Interviewer: The target is bacterial tRNA-specific adenosine deaminase: MTMNHEYFMRAAIQEALKAYDEGEVPVGAVIVKEGIIIGRGYNRMEHLPDATAHAEIIAISAASSRLESWRLDECTIYVTLEPCLMCMGALMQARISSIIYGASDPRAGAVDSHYYAQEIERTYGYYPSVTPEISAHECANLLTTFFEEKRKKEKS

The starting minibinder is: QNIEDIRIKIYHKNVELLVEMLIERIEEDPGSEEAAKRLLKEEVDDFEEAAAGVDSEVAREAKEKLKKALKEFEEFLKERNQ

Structure prediction before any mutation:
Amino acid sequence: MTMNHEYFMRAAIQEALKAYDEGEVPVGAVIVKEGIIIGRGYNRMEHLPDATAHAEIIAISAASSRLESWRLDECTIYVTLEPCLMCMGALMQARISSIIYGASDPRAGAVDSHYYAQEIERTYGYYPSVTPEISAHECANLLTTFFEEKRKKEKS
Amino acid sequence: QNIEDIRIKIYHKNVELLVEMLIERIEEDPGSEEAAKRLLKEEVDDFEEAAAGVDSEVAREAKEKLKKALKEFEEFLKERNQ
Repeated sequence: MTMNHEYFMRAAIQEALKAYDEGEVPVGAVIVKEGIIIGRGYNRMEHLPDATAHAEIIAISAASSRLESWRLDECTIYVTLEPCLMCMGALMQARISSIIYGASDPRAGAVDSHYYAQEIERTYGYYPSVTPEISAHECANLLTTFFEEKRKKEKS
Repeated sequence: QNIEDIRIKIYHKNVELLVEMLIERIEEDPGSEEAAKRLLKEEVDDFEEAAAGVDSEVAREAKEKLKKALKEFEEFLKERNQ
């Protein structure tokens, strides 16, 4: 069980590396159904541009297209950074069953860092299972590396 | 930390975790062996692409760990086919 979570989280990290390569904050996500990745996404806010182009939103759209359905019940999302409130709303709208995330986001995280669970459950009539901090150190390190490299470029 | 080394660490760890997962799946469902081999090949190809032309201690250690994991998988398959 835990080894499967780490495997799929590392697939999400591979998506985050695509964001890194484009100069975007390196956040990646995969959506899994029955052990198969059915949607992938990585942060592209600057390159599209689109303020809503978070990894989760792109992965949801890809999974929905693959399944030909807006419903992602029985699916698990693996995302390298704790979802923000926008993405949490999208995941709830899609009826996601499980959220697995890597690094916590104290500033904008909407799952555990800024606890909204009671209000969300009342609004949507359910709440997904949540497993935090899978491969958290690797996920955080990628973000730290990105921001350190961005700071160096701005100084020169 | 060098982004090339980070990438290499991610890919070789994926192969190690995948081998452990696939051994369990084949033990539970022997019919999954061919799908497992295909998935493992895809992950190894991704590692080899990431490590191509990288000459670092991280890359050398990752290649050795990957070889060990693949040998474990091959030995598992040989024992099951006896």

Designer: Every structure and binding outcome here is a computed prediction, not a measurement.

Interviewer: True or false: with p.Asn14Ser, the binder no longer binds as well as the starting design.

Designer: False; it is predicted to bind far better. The starting design has no reliable placement on the target, whereas this mutant docks with Ser14, in its first helix, hydrogen-bonded to target Gln14. Serine may be small enough to let the helix approach while still offering a polar group. This becomes the current lead.

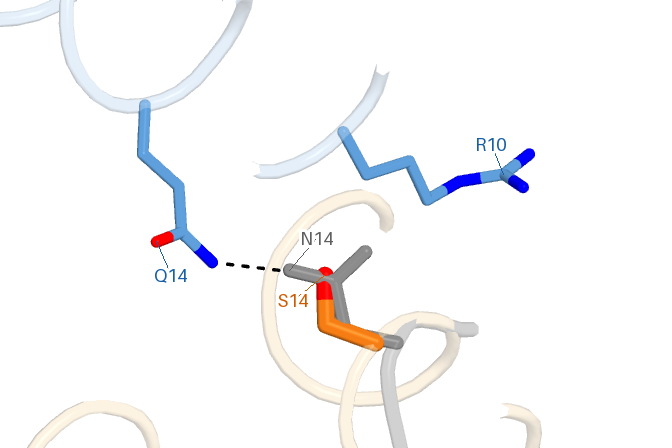
Binder mutation p.Asn14Ser, with the old side chain gray, the new one orange, and target Arg10 and Gln14 blue. In every panel, a dashed line is a polar contact in that particular model; only those that persist from model to model count as bonds in the text.

Interviewer: State whether p.Tyr11His is favourable or unfavourable for binding.

Designer: Unfavourable, by prediction, so Tyr11 stays. Either ring rests against target Gln14 from the first helix, while neighbouring binder Ile10 shifts from target Glu138 to target Leu17. The smaller, more polar histidine may cover this surface less effectively.

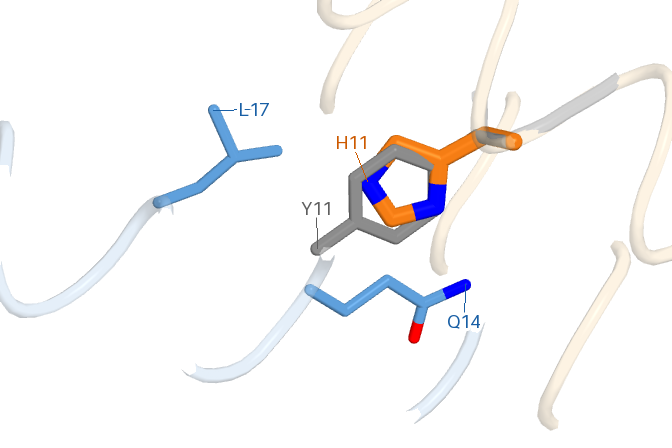
Binder mutation p.Tyr11His beside target Gln14 and Leu17.

Interviewer: Should I expect p.Leu17Ser to leave binding intact, or change it?

Designer: Expect it to leave binding about intact. Binder Leu17, further along the first helix, lies against target Met3, Glu6 and Tyr7. Serine keeps the Tyr7 contact and hydrogen-bonds to target Arg10. Binder Lys13 gains a salt bridge with target Glu138, while binder Ser14 loses its bond to target Gln14. The gains and losses plausibly cancel, and the current lead is unchanged.

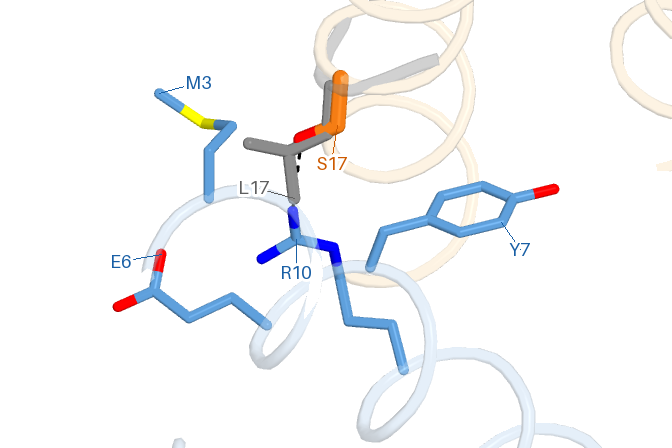
Binder mutation p.Leu17Ser with target Met3, Glu6, Tyr7 and Arg10.

Interviewer: Does p.Tyr11Asn strengthen the binder's hold on the target?

Designer: No, predicted binding gets far weaker. Asparagine hydrogen-bonds to target Gln14 where tyrosine lay against it. Binder Asn2 and Ile10 pick up target Thr145 and Arg10, but binder Ser14 and Arg25 lose their hydrogen bonds to target Gln14 and the Gly35 backbone, and binder Glu43 loses its packing against target Tyr7. As with histidine, this suggests that tyrosine's broad ring matters, and Tyr11 stays.

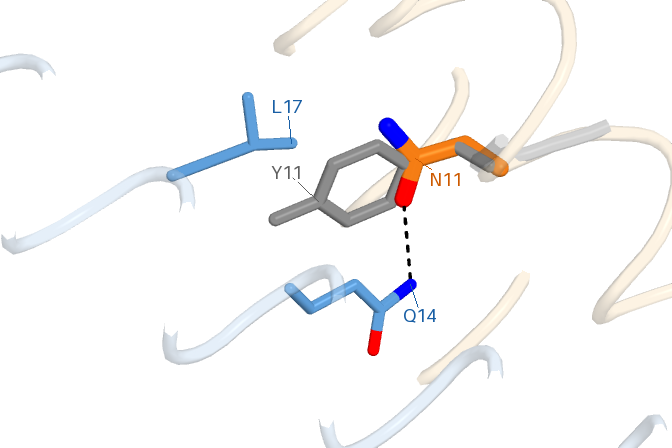
Binder mutation p.Tyr11Asn beside target Gln14 and Leu17.

Interviewer: Is binding gained or reduced with p.Ile6Met, p.Lys9Glu and p.Asn81His together?

Designer: Gained, in the model, and all three enter the current lead. Early in the first helix, Ile6 touches target Thr145; the longer, flexible methionine also reaches target Asn141 and Leu142. Binder Glu9 only grazes target Arg10, and His81, in the third helix, makes no lasting contact. Binder Ile10 trades target Glu138 for Leu17. Methionine's reach is a plausible explanation, but this mutant cannot separate the mutations.

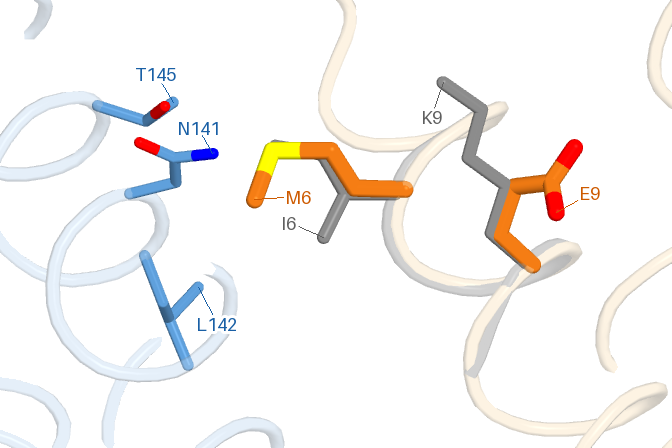
Binder mutations p.Ile6Met and p.Lys9Glu with target Asn141, Leu142 and Thr145.

Interviewer: Would the binder bind better or worse after p.Glu43Gln?

Designer: Worse, the prediction says. From the binder's second helix, Glu43 lies against target Tyr7 and hydrogen-bonds to it. Glutamine merely brushes target Tyr7 and Gln14. The two side chains are similar in size, so the charged carboxylate is probably the better partner for the tyrosine hydroxyl. Glu43 is kept.

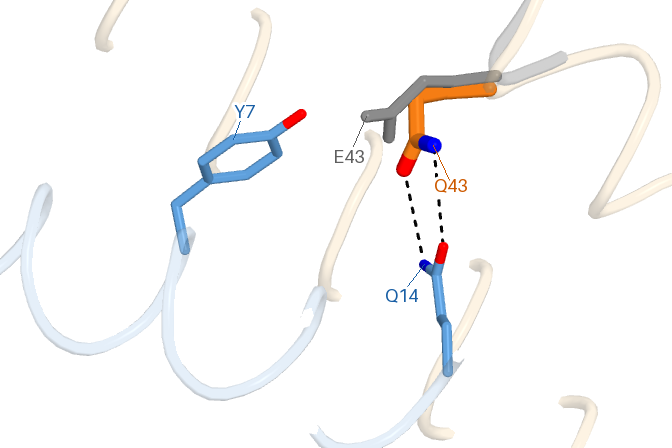
Binder mutation p.Glu43Gln near target Tyr7 and Gln14.

Interviewer: True or false: with p.Ile8Val and p.Leu17Ser, the binder no longer binds as well as the current lead.

Designer: False; it is predicted to bind better, and both are carried forward. Binder Ser17 gives up target Glu6, keeps Tyr7 and hydrogen-bonds to Arg10. Binder position 8, also in the first helix, has no stable target contact before or after. Meanwhile binder Met6, Ile10 and Ser14 lose interactions with target Thr145, Leu17 and Gln14, respectively. Since p.Leu17Ser alone looks neutral on the earlier lead, the contacts do not readily explain this gain.

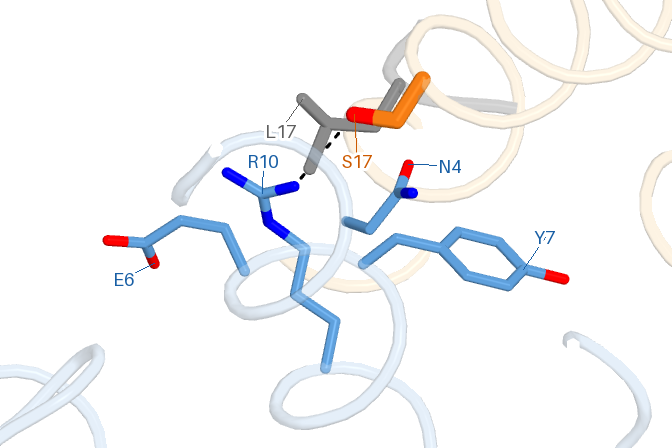
Binder mutation p.Leu17Ser with target Asn4, Glu6, Tyr7 and Arg10.

Interviewer: State whether p.Ile10Val with p.Leu18Pro is favourable or unfavourable.

Designer: Strongly unfavourable in the prediction, so neither is kept. In the current lead, binder Ile10 nestles among target Arg10, Ile13 and Glu138, and binder Leu18 leans on target Tyr7. The mutant has no dependable docked arrangement. Proline lacks the backbone hydrogen a helix needs and may distort the first helix, though valine's shorter reach could also contribute.

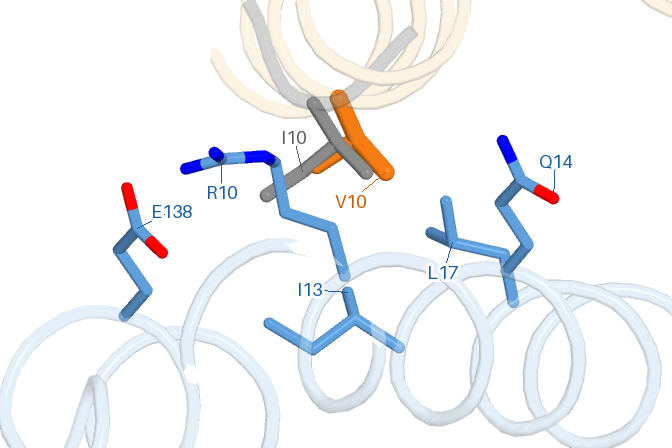
Binder mutation p.Ile10Val with target Arg10, Ile13, Gln14, Leu17 and Glu138.

Interviewer: Should I expect p.Ser14Met and p.Ser17Tyr to leave binding intact, or change it?

Designer: Expect a large change for the worse. Binder Ser14 only skims target Tyr7, Arg10 and Gln14, whereas methionine presses against them and Ala11. Binder Tyr17 still touches target Tyr7 but hydrogen-bonds to target Asn4 instead of Arg10. Binder Glu43 loses target Tyr7, and binder Lys13 comes close to the similarly charged target Arg10. The added bulk may push the binder out of position, and both serines stay.

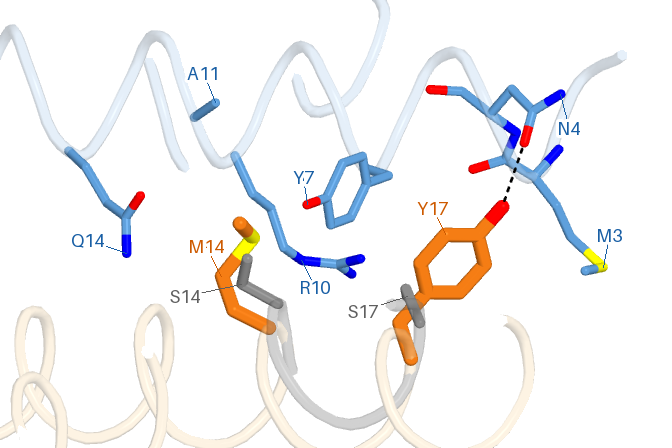
Binder mutations p.Ser14Met and p.Ser17Tyr with target Asn4, Tyr7, Arg10, Ala11 and Gln14.

Interviewer: Do p.Lys13Phe and p.Glu43Lys strengthen the binder's hold?

Designer: No, modelled binding gets much weaker, and both are dropped. In the first helix, Phe13 still lies along target Arg10 but cannot make lysine's salt bridge with target Glu138. Binder Lys43 loses target Tyr7 and brings a positive charge near target Arg40. Both changes in charge look costly, even though binder Ser14 regains its bond to target Gln14.

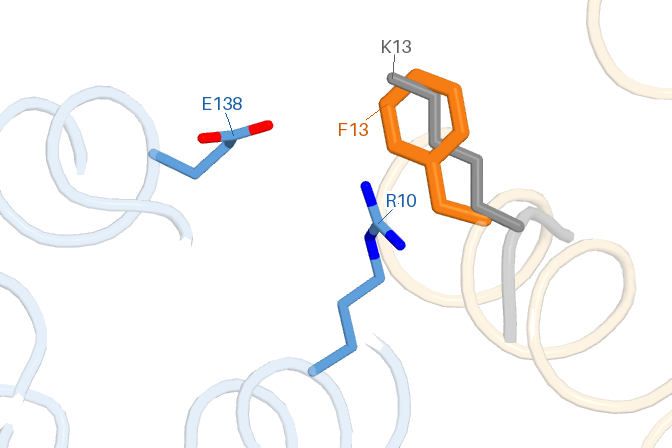
Binder mutation p.Lys13Phe beside target Arg10 and Glu138.

Interviewer: Is binding gained or reduced with p.Leu18Ala?

Designer: Reduced, by prediction, so Leu18 stays. Alanine still touches target Tyr7, but its methyl group presumably covers less of the ring. Because alanine suits helices well, this points to a role for leucine's hydrophobic bulk beyond keeping the helix intact.

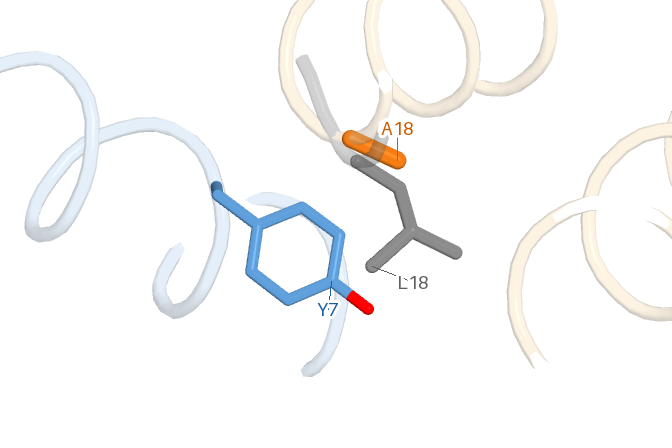
Binder mutation p.Leu18Ala beside target Tyr7.

Interviewer: Would the binder bind better or worse after p.Ile3Tyr and p.Ser14His?

Designer: Far worse, as modelled, and neither is kept. At the start of the first helix, Tyr3 retains isoleucine's contact with target Tyr20, adds target Leu17 and hydrogen-bonds to target Asp21. Binder His14 presses against target Tyr7, Arg10, Ala11 and Gln14. Target Leu17 now meets binder Ile10 and Tyr11 in place of Arg7, and binder Glu43 loses target Tyr7. That last loss also accompanies Met14, which suggests crowding at binder position 14, though neither mutant isolates it.

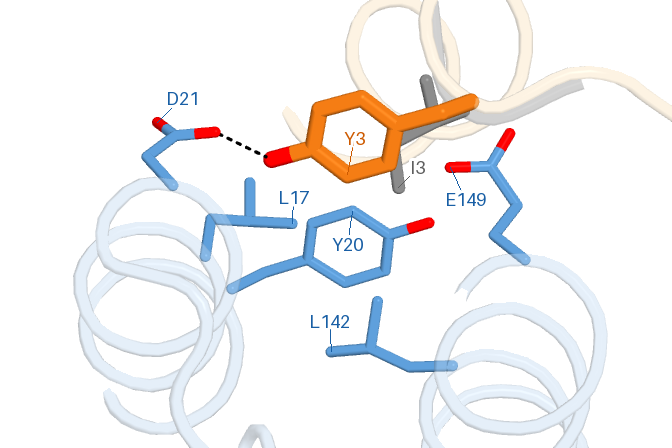
Binder mutation p.Ile3Tyr with target Leu17, Tyr20, Asp21, Leu142 and Glu149.

Interviewer: True or false: with p.Arg7Lys, p.Leu18Ile and p.Glu43Ser, the binder no longer binds as well as the current lead.

Designer: True; it is predicted to bind far less well, so the current lead stands. In the first helix, Lys7 preserves arginine's contact with target Leu17 and salt bridge with target Asp21, and Ile18 still meets target Tyr7. Binder Met6, Tyr11 and Ser14 even gain interactions. The short Ser43, however, loses hold of target Tyr7. That is the most visible cost, though the conservative swaps may share the blame.

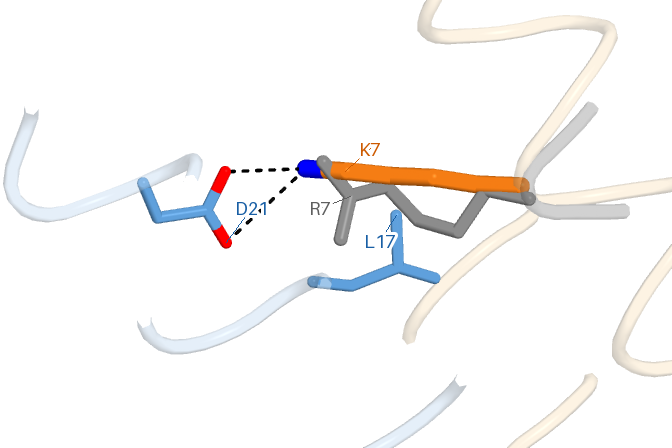
Binder mutation p.Arg7Lys beside target Leu17 and Asp21.

Interviewer: State whether p.Tyr11Arg with p.Glu43Leu is favourable or unfavourable.

Designer: Very unfavourable for predicted binding, and both are dropped. Binder Arg11 hardly reaches target Gln14, where the tyrosine ring rested. Binder Leu43 lies against target Tyr7, but its side chain cannot hydrogen-bond. Both positions are sensitive to single mutations, so each loss probably contributes.

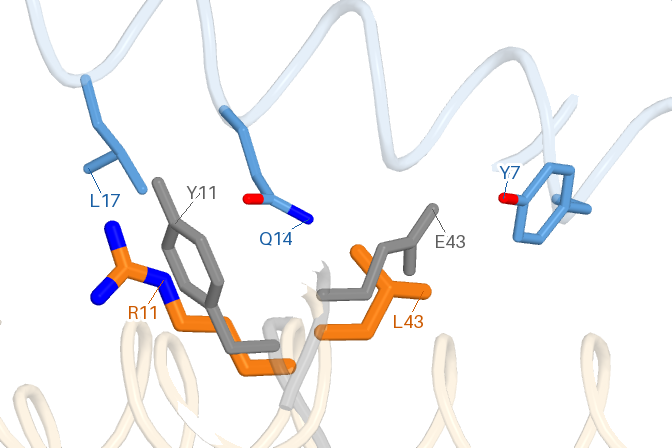
Binder mutations p.Tyr11Arg and p.Glu43Leu with target Tyr7, Gln14 and Leu17.

Interviewer: Should I expect p.Ile10Ser and p.Lys13Gln to leave binding intact, or change it?

Designer: Expect it to change, much for the worse. Binder Ser10 hydrogen-bonds to target Gln14 but gives up isoleucine's fit against target Arg10, Ile13 and Glu138. Binder Gln13 touches and hydrogen-bonds to target Arg10, but the salt bridge to target Glu138 is gone. The new bonds, even with added interactions from binder Ile3 and Ser14, apparently cannot replace hydrophobic packing and a charge pair. Neither mutation is kept.

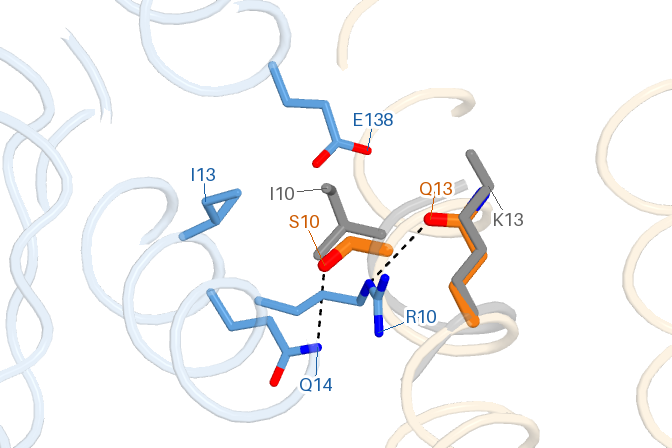
Binder mutations p.Ile10Ser and p.Lys13Gln with target Arg10, Ile13, Gln14 and Glu138.

Interviewer: Do p.Met6Ile, p.Tyr11His and p.Arg80Leu strengthen the binder's hold?

Designer: No, computed binding gets far weaker, and none is kept. Binder Ile6 touches target Thr145 instead of Asn141 and Leu142. Binder His11 still rests on target Gln14, to which binder Ser14 bonds again, and position 80 in the third helix has no lasting target contact either way. Histidine is unfavourable alone on an earlier lead, and losing methionine's reach may add to that.

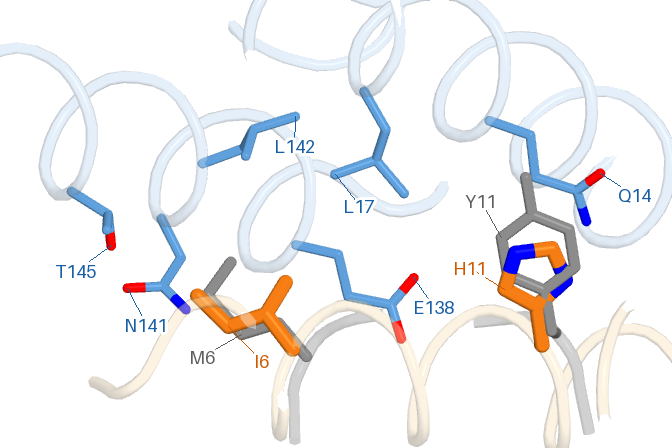
Binder mutations p.Met6Ile and p.Tyr11His with target Gln14, Asn141, Leu142 and Thr145.

Interviewer: Which design comes out best overall?

Designer: The current lead, carrying p.Ile6Met, p.Ile8Val, p.Lys9Glu, p.Asn14Ser, p.Leu17Ser and p.Asn81His. It is predicted to bind far better than the start, with a confidently modelled interface.

Its sequence is: QNIEDMRVEIYHKSVESLVEMLIERIEEDPGSEEAAKRLLKEEVDDFEEAAAGVDSEVAREAKEKLKKALKEFEEFLKERHQ

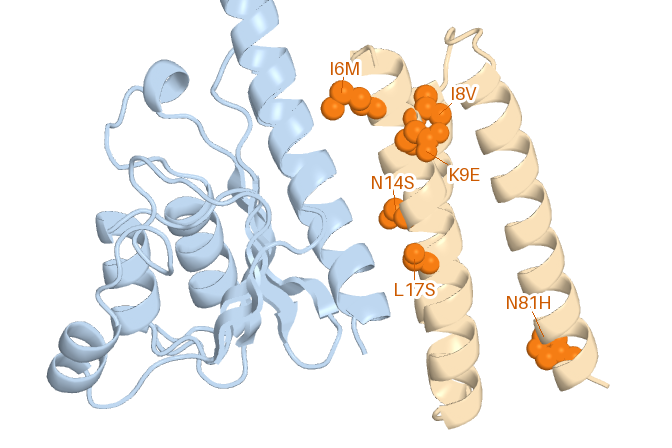
The whole final complex, with the target pale blue, the binder pale orange and side chains that differ from the start as orange spheres.

Interviewer: What does this target want from a binder?

Designer: The predictions favour one helix carrying most of the interface, with hydrophobic side chains along its face. Binder Ile3 meets target Tyr20, Met6 reaches target Asn141 and Leu142, and Ile10 fits among target Arg10, Ile13 and Glu138. Binder Tyr11 covers target Gln14, while binder Leu18 and Met21 lie against target Tyr7, with Met21 also touching target Phe8.

Around that face, they favour matched polar partners: positive binder Arg7 and Lys13 opposite target Asp21 and Glu138, and Glu43 from the second helix hydrogen-bonded to target Tyr7. Binder position 14 fares best with a small serine. Serine also suits binder position 17, where it bonds to target Arg10, though alone it does no better than leucine.

The predictions argue against replacing binder Tyr11 or Glu43, or shrinking Leu18. With less certainty, because those mutations come in combination, they also argue against bulk at binder position 14, proline in the contact helix, a small polar residue at position 10 and removing the charge at position 13. Extra contacts are no guarantee of better predicted binding when they displace the ones already there.